User: The target is an XRE family transcriptional regulator from Capnocytophaga.

Target sequence: MIQAHTIQVNLKPEIIAQIDDTAIAHLHIKTSENTSTLKKWMRYGSEKLTHYSFLIALSEVFSLPVEELVEVHRS

Starting nanobody, numbered sequentially: EVQLVESGGGLVQPGGSLTLSCAASGFTVSSYLMAWYRQAPGKKRELVAGINTDGSPRYADSVKGRFTISRDNAKNSVYLQMNSLRAEDTAVYYCAAFRYARSRSERRLEYWGQGTLVTVSS

Computed backbone of the complex, before any changes:
């Protein structure tokens, strides 16, 4: 068993700030998630925002590599 | 000066076809997320199709299989081929370009054309 550290992966604040209605429309097309679902993820948070498949979709919409979307915290 | 100019709209019968064009100037289309939106009377503007910087296309479910987005880098243009047109496709179609900020030192960029009307009527 790899020793578990608390690893937290979050979207960077400047990335979150750019996820407006326009970005959500493109994410809806890319992920097939309803826009209402995506808006709930943004408003209330969701573990799904850092699932790899969502990060790949966001990477493609923003044309940024995944490592530029997130910050990683180890404790 | 950034400019997006749509063309190719018109009146067409149901089941017909049209090709919309979007000529861009002031930026390179391959560096932007390019998209087609449409707005029918009394409705919100909706995303129809997008093409990523890597050339990968995506479509709204309502047009999948009937519409094709494409990009010609040499002409700095984006196209929307619309086949099997239906009355519900009647709308003003807009070309749009998006570039998201890569860092805190960049600004998000968003450009829109003035639109071209597509009317599907028998």
């Amino acid at each position: 068993m790899i020793q578990a550290h608390t690893i937290q992966v979050n979207l960077k604040p400047e990335i979150i700030a750019q996820i407006d209605d326009t970005a959500i429309a493109h994410l809806h097309i890319k992920t097939s998630e309803n826009t209402s679902t995506l808006k709930k993820w943004m408003r209330y948070g969701s573990e799904k925002l850092t699932h790899y498949s969502f990060l790949i979709a966001l990477s493609e919409v923003f044309s940024l590599p995944v490592e530029e979307l997130v910050e990683v915290h180890r404790s | 000066e950034v400019q997006l100019v749509e063309s190719g709209g018109g009146l067409v019968q149901p089941g017909g076809s049209l090709t919309l064009s979007c000529a861009a100037s002031g930026f390179t289309v391959s560096s932007y997320l390019m998209a087609w939106y449409r707005q029918a009377p009394g409705k919100k503007r909706e995303l129809v199709a997008g093409i990523n910087t890597d050339g990968s296309p995506r479509y709204a479910d309502s047009v999948k299989g009937r519409f094709t987005i494409s990009r010609d880098n040499a002409k700095n243009s984006v196209y929307l081929q619309m086949n099997s047109l239906r009355a519900e496709d009647t709308a003003v179609y807009y070309c749009a370009a998006f570039r998201y900020a890569r860092s805190r030192s960049e600004r998000r960029l968003e450009y829109w054309g003035q639109g071209t009307l597509v009317t599907v009527s028998s």

All structures and binding effects discussed here are computed, not measured.

What does p.Tyr100Gln do in the binder's CDR3?

Expert: Tyr100 rests against target Gln18, Ala23, Val61 and Phe62. Predicted affinity falls sharply with glutamine, and no reliable binding pose emerges. A flexible polar side chain probably cannot replace a ring on this largely hydrophobic patch.

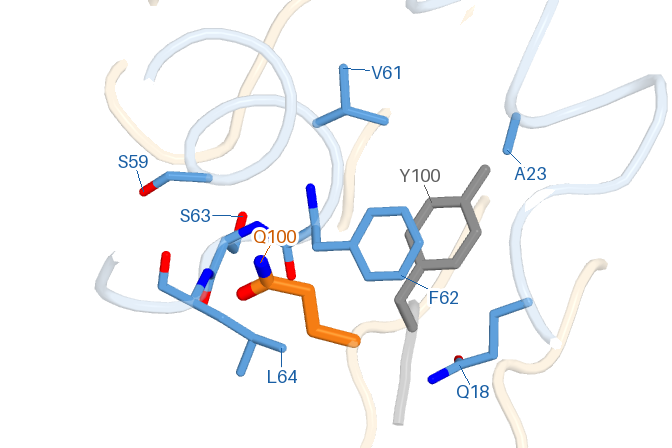
The p.Tyr100Gln design overlaid on the earlier pose, with the old side chain gray, the new one orange, and target residues including Gln18, Val61 and Phe62 blue. In every panel, a dashed line is a polar contact in that particular model; the description keeps to bonds found in a majority of the models.

User: What about p.Arg102Ile in the same loop?

Expert: Arg102 touches target Leu64 and forms a salt bridge with target Glu68. The substitution is computed to be unfavorable. The pose is uncertain, so loss of the charge pair is only a plausible cause.

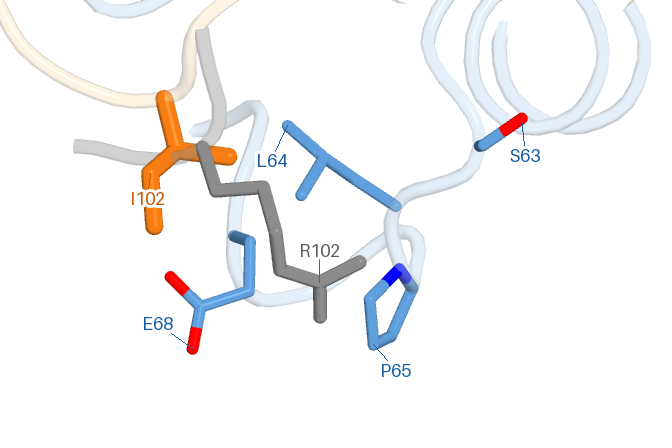
The p.Arg102Ile site beside target Leu64 and Glu68.

User: And p.Arg58Ala in CDR2?

Expert: Arg58 lies against target Ile29 and Lys30, close to the lysine's positive charge. Predicted affinity rises greatly, making this the current lead. The binder shifts: Ala58 meets target Ala25 and His26, while binder Leu33, Tyr37 and Leu47 gain contact with target Thr22, the last two leaving His26. Relief of charge repulsion is a likely contributor.

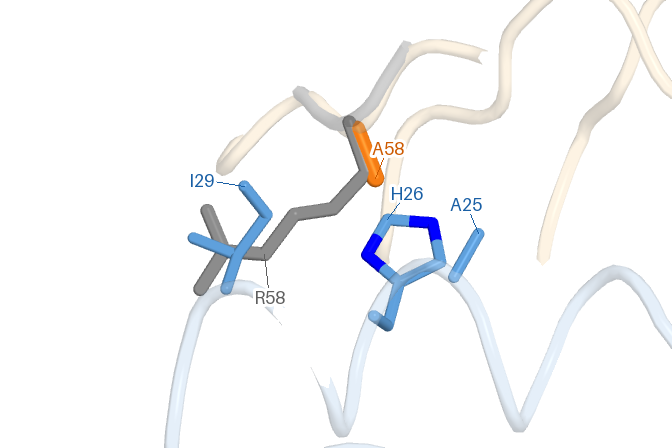
The p.Arg58Ala site near target Ala25, His26 and Ile29, with the old binder overlaid on the new pose.

User: How does p.Arg108Ser in CDR3 compare with that lead?

Expert: Arg108 forms a salt bridge with target Asp20 and a hydrogen bond to the backbone of target Gln18. Serine is predicted to be damaging. It touches Gln18 but makes neither bond, presumably being too short and uncharged. Binder Arg102 also loses its bridge to target Glu68.

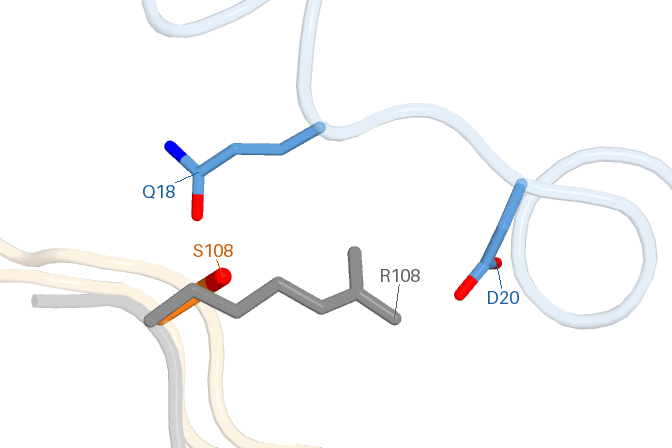
The p.Arg108Ser site with target Gln18 and Asp20.

User: What happens with p.Leu33Phe/p.Asp54Tyr?

Expert: Leu33 in CDR1 contacts target Thr22 and His26, while Asp54 in CDR2 pairs with target Lys30 but sits near the like-charged Glu60. The design is computed to be favorable and becomes the current lead. Phe33 leans on His26, Tyr54 grazes target Ser63, and a shift returns binder framework residues Tyr37 and Leu47 to His26. Aromatic packing or reduced repulsion could explain the gain, but their shares cannot be separated.

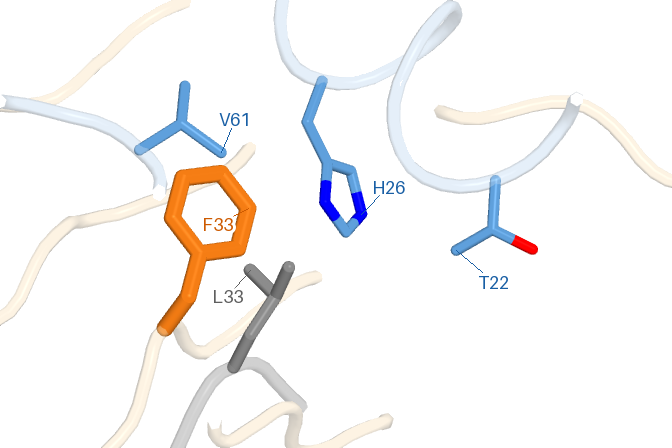
The p.Leu33Phe site with target Thr22, His26 and Val61.

User: What of p.Tyr100Leu/p.Arg108Gln?

Expert: Besides their earlier contacts, Tyr100 now hydrogen-bonds to target His26 and Arg108 touches target Thr22. Predicted affinity falls steeply, leaving no dependable pose. Removing both ring and charge probably costs CDR3 two anchors.

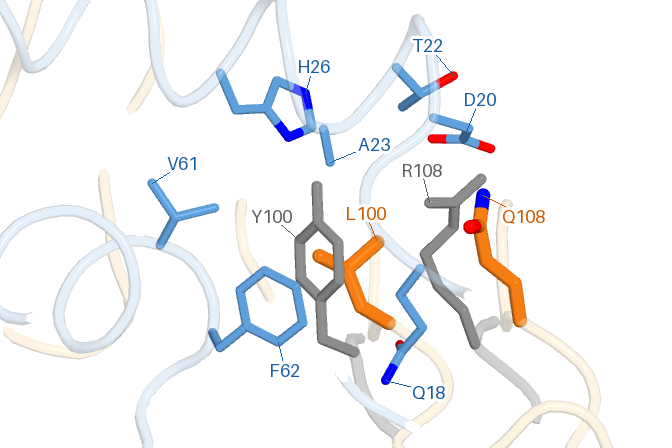
The p.Tyr100Leu/p.Arg108Gln design overlaid on the earlier pose, near target Asp20, His26 and Phe62.

User: And p.Phe33Ser/p.Tyr100Asp?

Expert: Both binder residues engage target His26, and Tyr100 also covers the patch around target Val61 and Phe62. The pair is predicted to be severely damaging. The binder cannot be placed with confidence, perhaps because two rings are gone and a charge would face a nonpolar surface.

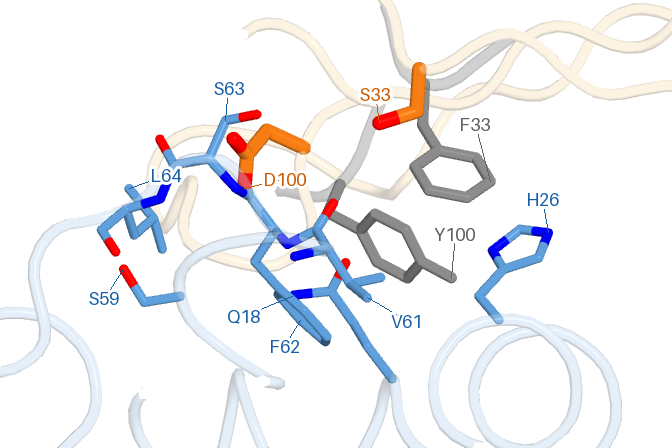
The p.Phe33Ser/p.Tyr100Asp design overlaid on the earlier pose, near target His26, Val61 and Phe62.

User: What does p.Asn52Asp/p.Ala58Gly do in CDR2?

Expert: Asn52 hydrogen-bonds to the backbone of target Glu60, and Ala58 now touches target Ile29 and Lys30. This design is predicted to be advantageous, and both substitutions join the current lead. Asp52 forms a salt bridge with Lys30 despite lying against Glu60, while Gly58 only skims Ile29. Binder Ser56, Tyr54 and Tyr100 add contacts with target Lys30, Glu60 and His26, respectively. The new charge pair may drive the gain, though glycine could also help the loop settle.

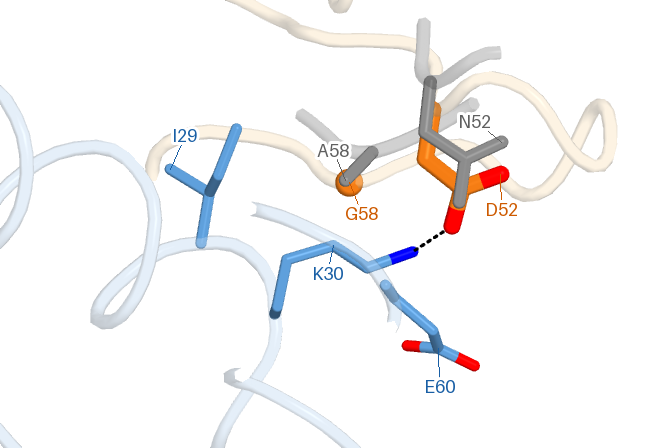
The p.Asn52Asp/p.Ala58Gly sites with target Ile29, Lys30 and Glu60.

User: How about p.Leu109Glu in CDR3?

Expert: Leu109 has no lasting contact with the target. Glutamate is predicted to be tolerated, with essentially no change, so the current lead keeps leucine. The new side chain finds no steady partner either, which probably explains the indifference.

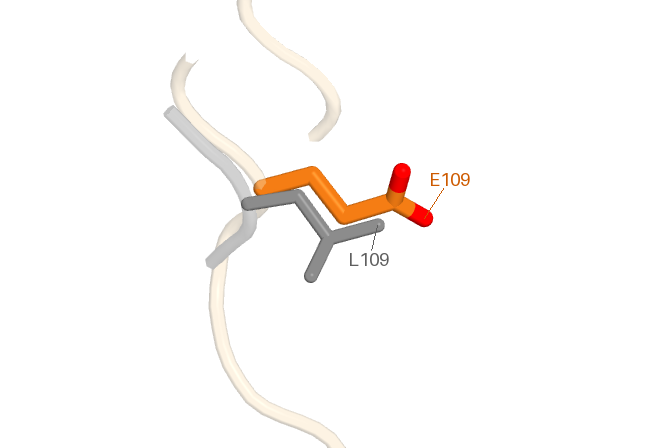
The p.Leu109Glu site, with no target residue near enough to draw.

User: What follows from p.Tyr100Ile?

Expert: Tyr100 contacts target Gln18, Ala23, His26, Val61 and Phe62, with a hydrogen bond to His26. Isoleucine is computed to be highly unfavorable. It reaches only Gln18 and Phe62. Binder Arg102 also loses a hydrogen bond to the target's Ser63 backbone, and binder Arg104 a salt bridge to target Glu14, suggesting that a poor fit here unsettles the loop.

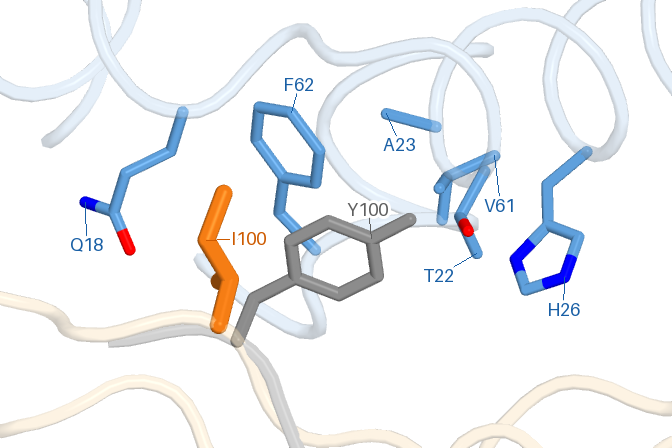
The p.Tyr100Ile site among target Gln18, His26, Val61 and Phe62.

User: And p.Asp52Asn/p.Ser56Tyr?

Expert: Both CDR2 residues hold target Lys30, Asp52 by a salt bridge and Ser56 by backbone and side-chain hydrogen bonds. Predicted affinity falls a long way. Both replacements lie against target Glu60, with Asn52 bonding to its backbone. Releasing Lys30 is the likely cost.

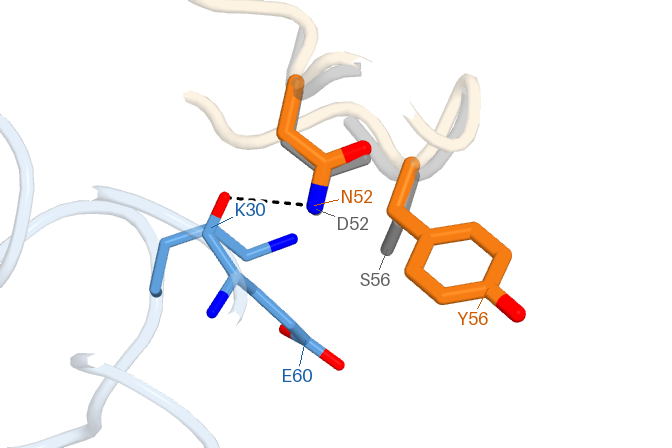
The p.Asp52Asn/p.Ser56Tyr sites with target Lys30 and Glu60.

User: What does p.Arg108Val give?

Expert: Arg108 engages target Gln18, Asp20 and Thr22. With valine, predicted affinity falls. It merely touches Gln18, and binder Tyr100 loses its packing against target His26. As with serine, the missing salt bridge and backbone hydrogen bond probably matter.

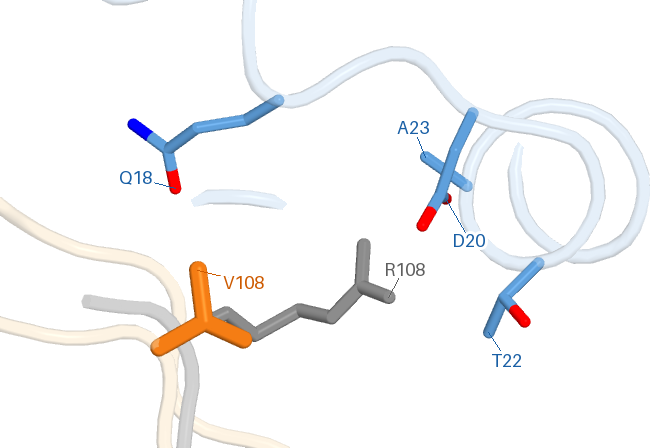
The p.Arg108Val site near target Gln18, Asp20 and Thr22.

User: How does p.Ser56Tyr/p.Tyr100Phe fare?

Expert: The hydroxyls of Ser56 and Tyr100 bond to target Lys30 and His26, respectively. The design is computed to be unfavorable. Tyr56 keeps the backbone bond to Lys30 and meets target Glu60, while Phe100 retains most of the ring's packing. Both hydroxyl bonds disappear, as do those from binder Ala101 and Arg102 to target Gln18 and Ser63. Either substitution could be responsible, though keeping the ring may limit the harm.

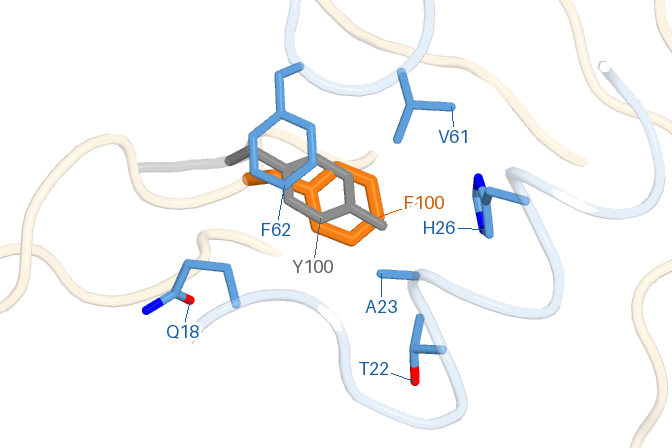
The p.Tyr100Phe site among target Ala23, His26, Val61 and Phe62.

User: What about p.Tyr59Leu/p.Tyr100Leu?

Expert: Tyr59 in CDR2 only brushes target Ile29, whereas Tyr100 spans the patch between target His26 and Phe62. The combination is predicted to be very damaging. Leu59 stays marginal, Leu100 reaches just target Gln18 and Phe62, and binder Ser56 and Arg102 lose their hydrogen bonds. The resemblance to isoleucine points to position 100, without clearing Leu59.

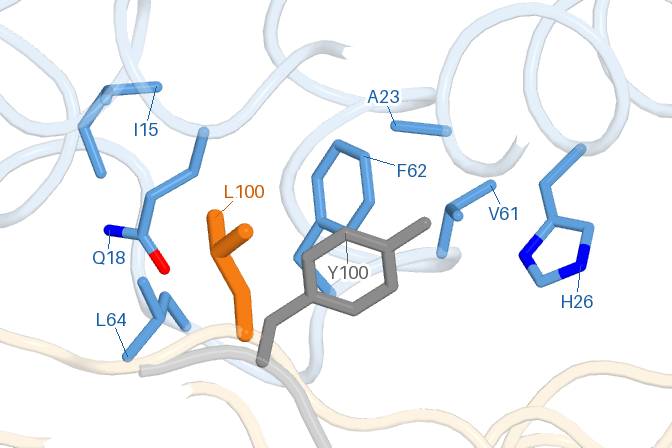
The p.Tyr100Leu site with target Gln18, His26 and Phe62.

User: And p.Tyr100Asn?

Expert: Tyr100 combines broad packing with its bond to target His26. Predicted affinity falls heavily. Asn100 bonds to His26 and the backbone of target Val61, but packs only against target Phe62, and binder Ala101, Arg102 and Arg104 lose polar contacts. Hydrogen bonds apparently cannot make up for the ring.

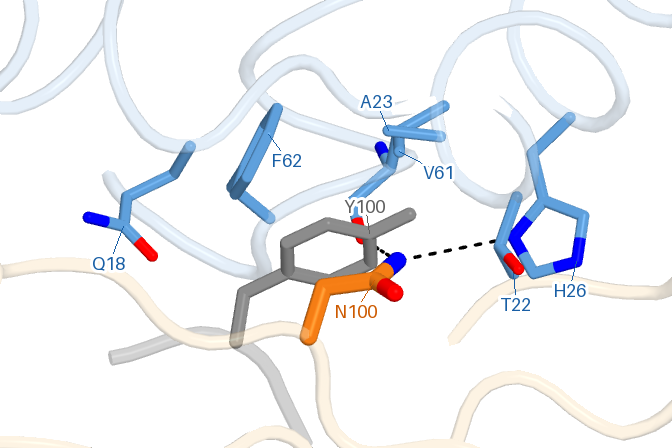
The p.Tyr100Asn site beside target His26, Val61 and Phe62.

User: What is the effect of p.Gly58Asp/p.Arg104Ala?

Expert: Gly58 hardly reaches target Ile29, and Arg104 in CDR3 pairs with target Glu14. Predicted affinity is about level, so the current lead stands. Asp58 touches Ile29 and forms a salt bridge with target Lys30, but binder Ser56 lets go of that lysine, and Ala104 touches Glu14 without a charge pair. Gains and losses may cancel.

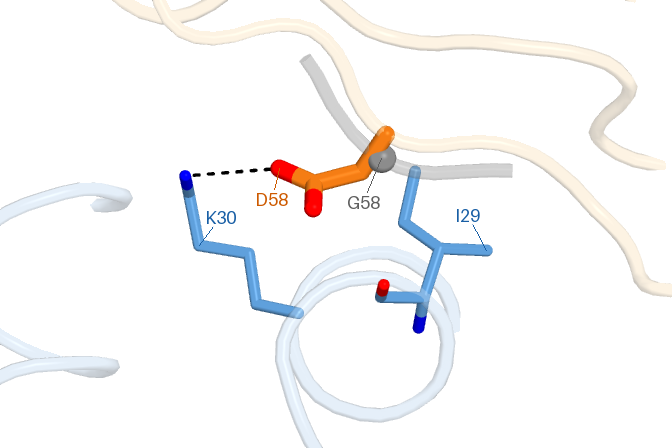
The p.Gly58Asp site with target Ile29 and Lys30.

User: What does p.Phe33Met do?

Expert: Phe33 now sits against target His26 and Val61. Methionine is predicted to be damaging. It keeps only His26, suggesting that the flat ring spans the two residues better.

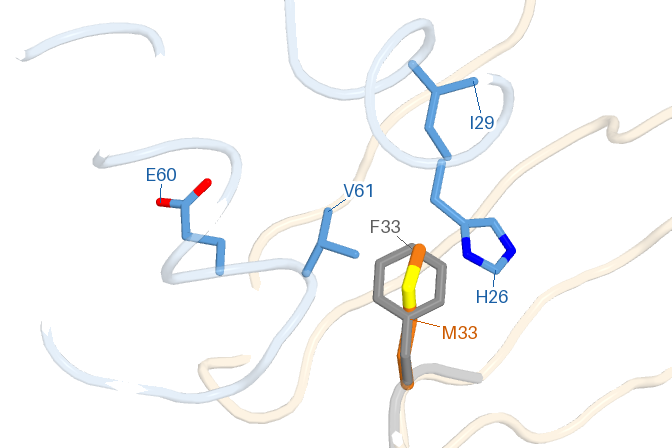
The p.Phe33Met site near target His26 and Val61.

User: Which design is best overall?

Expert: It is p.Leu33Phe/p.Asn52Asp/p.Asp54Tyr/p.Arg58Gly, with predicted affinity far above that of the starting nanobody.

Final sequence: EVQLVESGGGLVQPGGSLTLSCAASGFTVSSYFMAWYRQAPGKKRELVAGIDTYGSPGYADSVKGRFTISRDNAKNSVYLQMNSLRAEDTAVYYCAAFRYARSRSERRLEYWGQGTLVTVSS

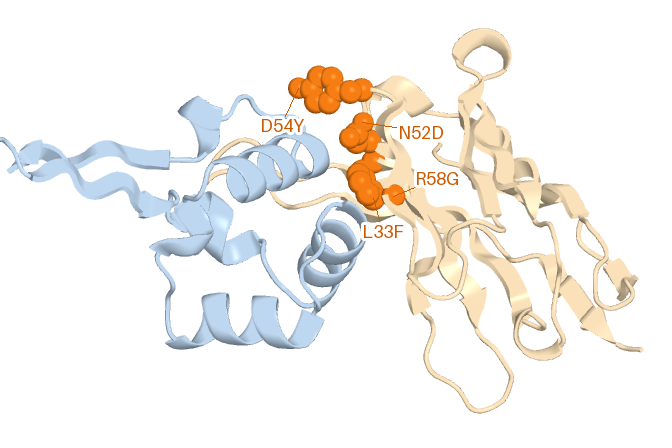
The whole final complex, with the target pale blue, the binder pale orange, and side chains that differ from the start as orange spheres.

User: What does this target want from a binder?

Expert: The predictions favor an aromatic center. Binder Tyr100 covers target Ala23, His26, Val61 and Phe62 while hydrogen-bonding to His26, which binder Phe33, Tyr37 and Leu47 also engage.

Around that center, they favor complementary charges and hydrogen bonds: binder Asp52 and Ser56 toward target Lys30, Arg108 toward target Asp20, and Arg102 by target Ser63 and Leu64. Binder position 58 does well with a small residue, and Tyr54 fits beside target Glu60, though its own contribution is not isolated.

They disfavor arginine at binder position 58 next to target Lys30, uncharged replacements for binder Arg102 or Arg108, methionine in place of Phe33 and, most consistently, a nonaromatic residue at position 100.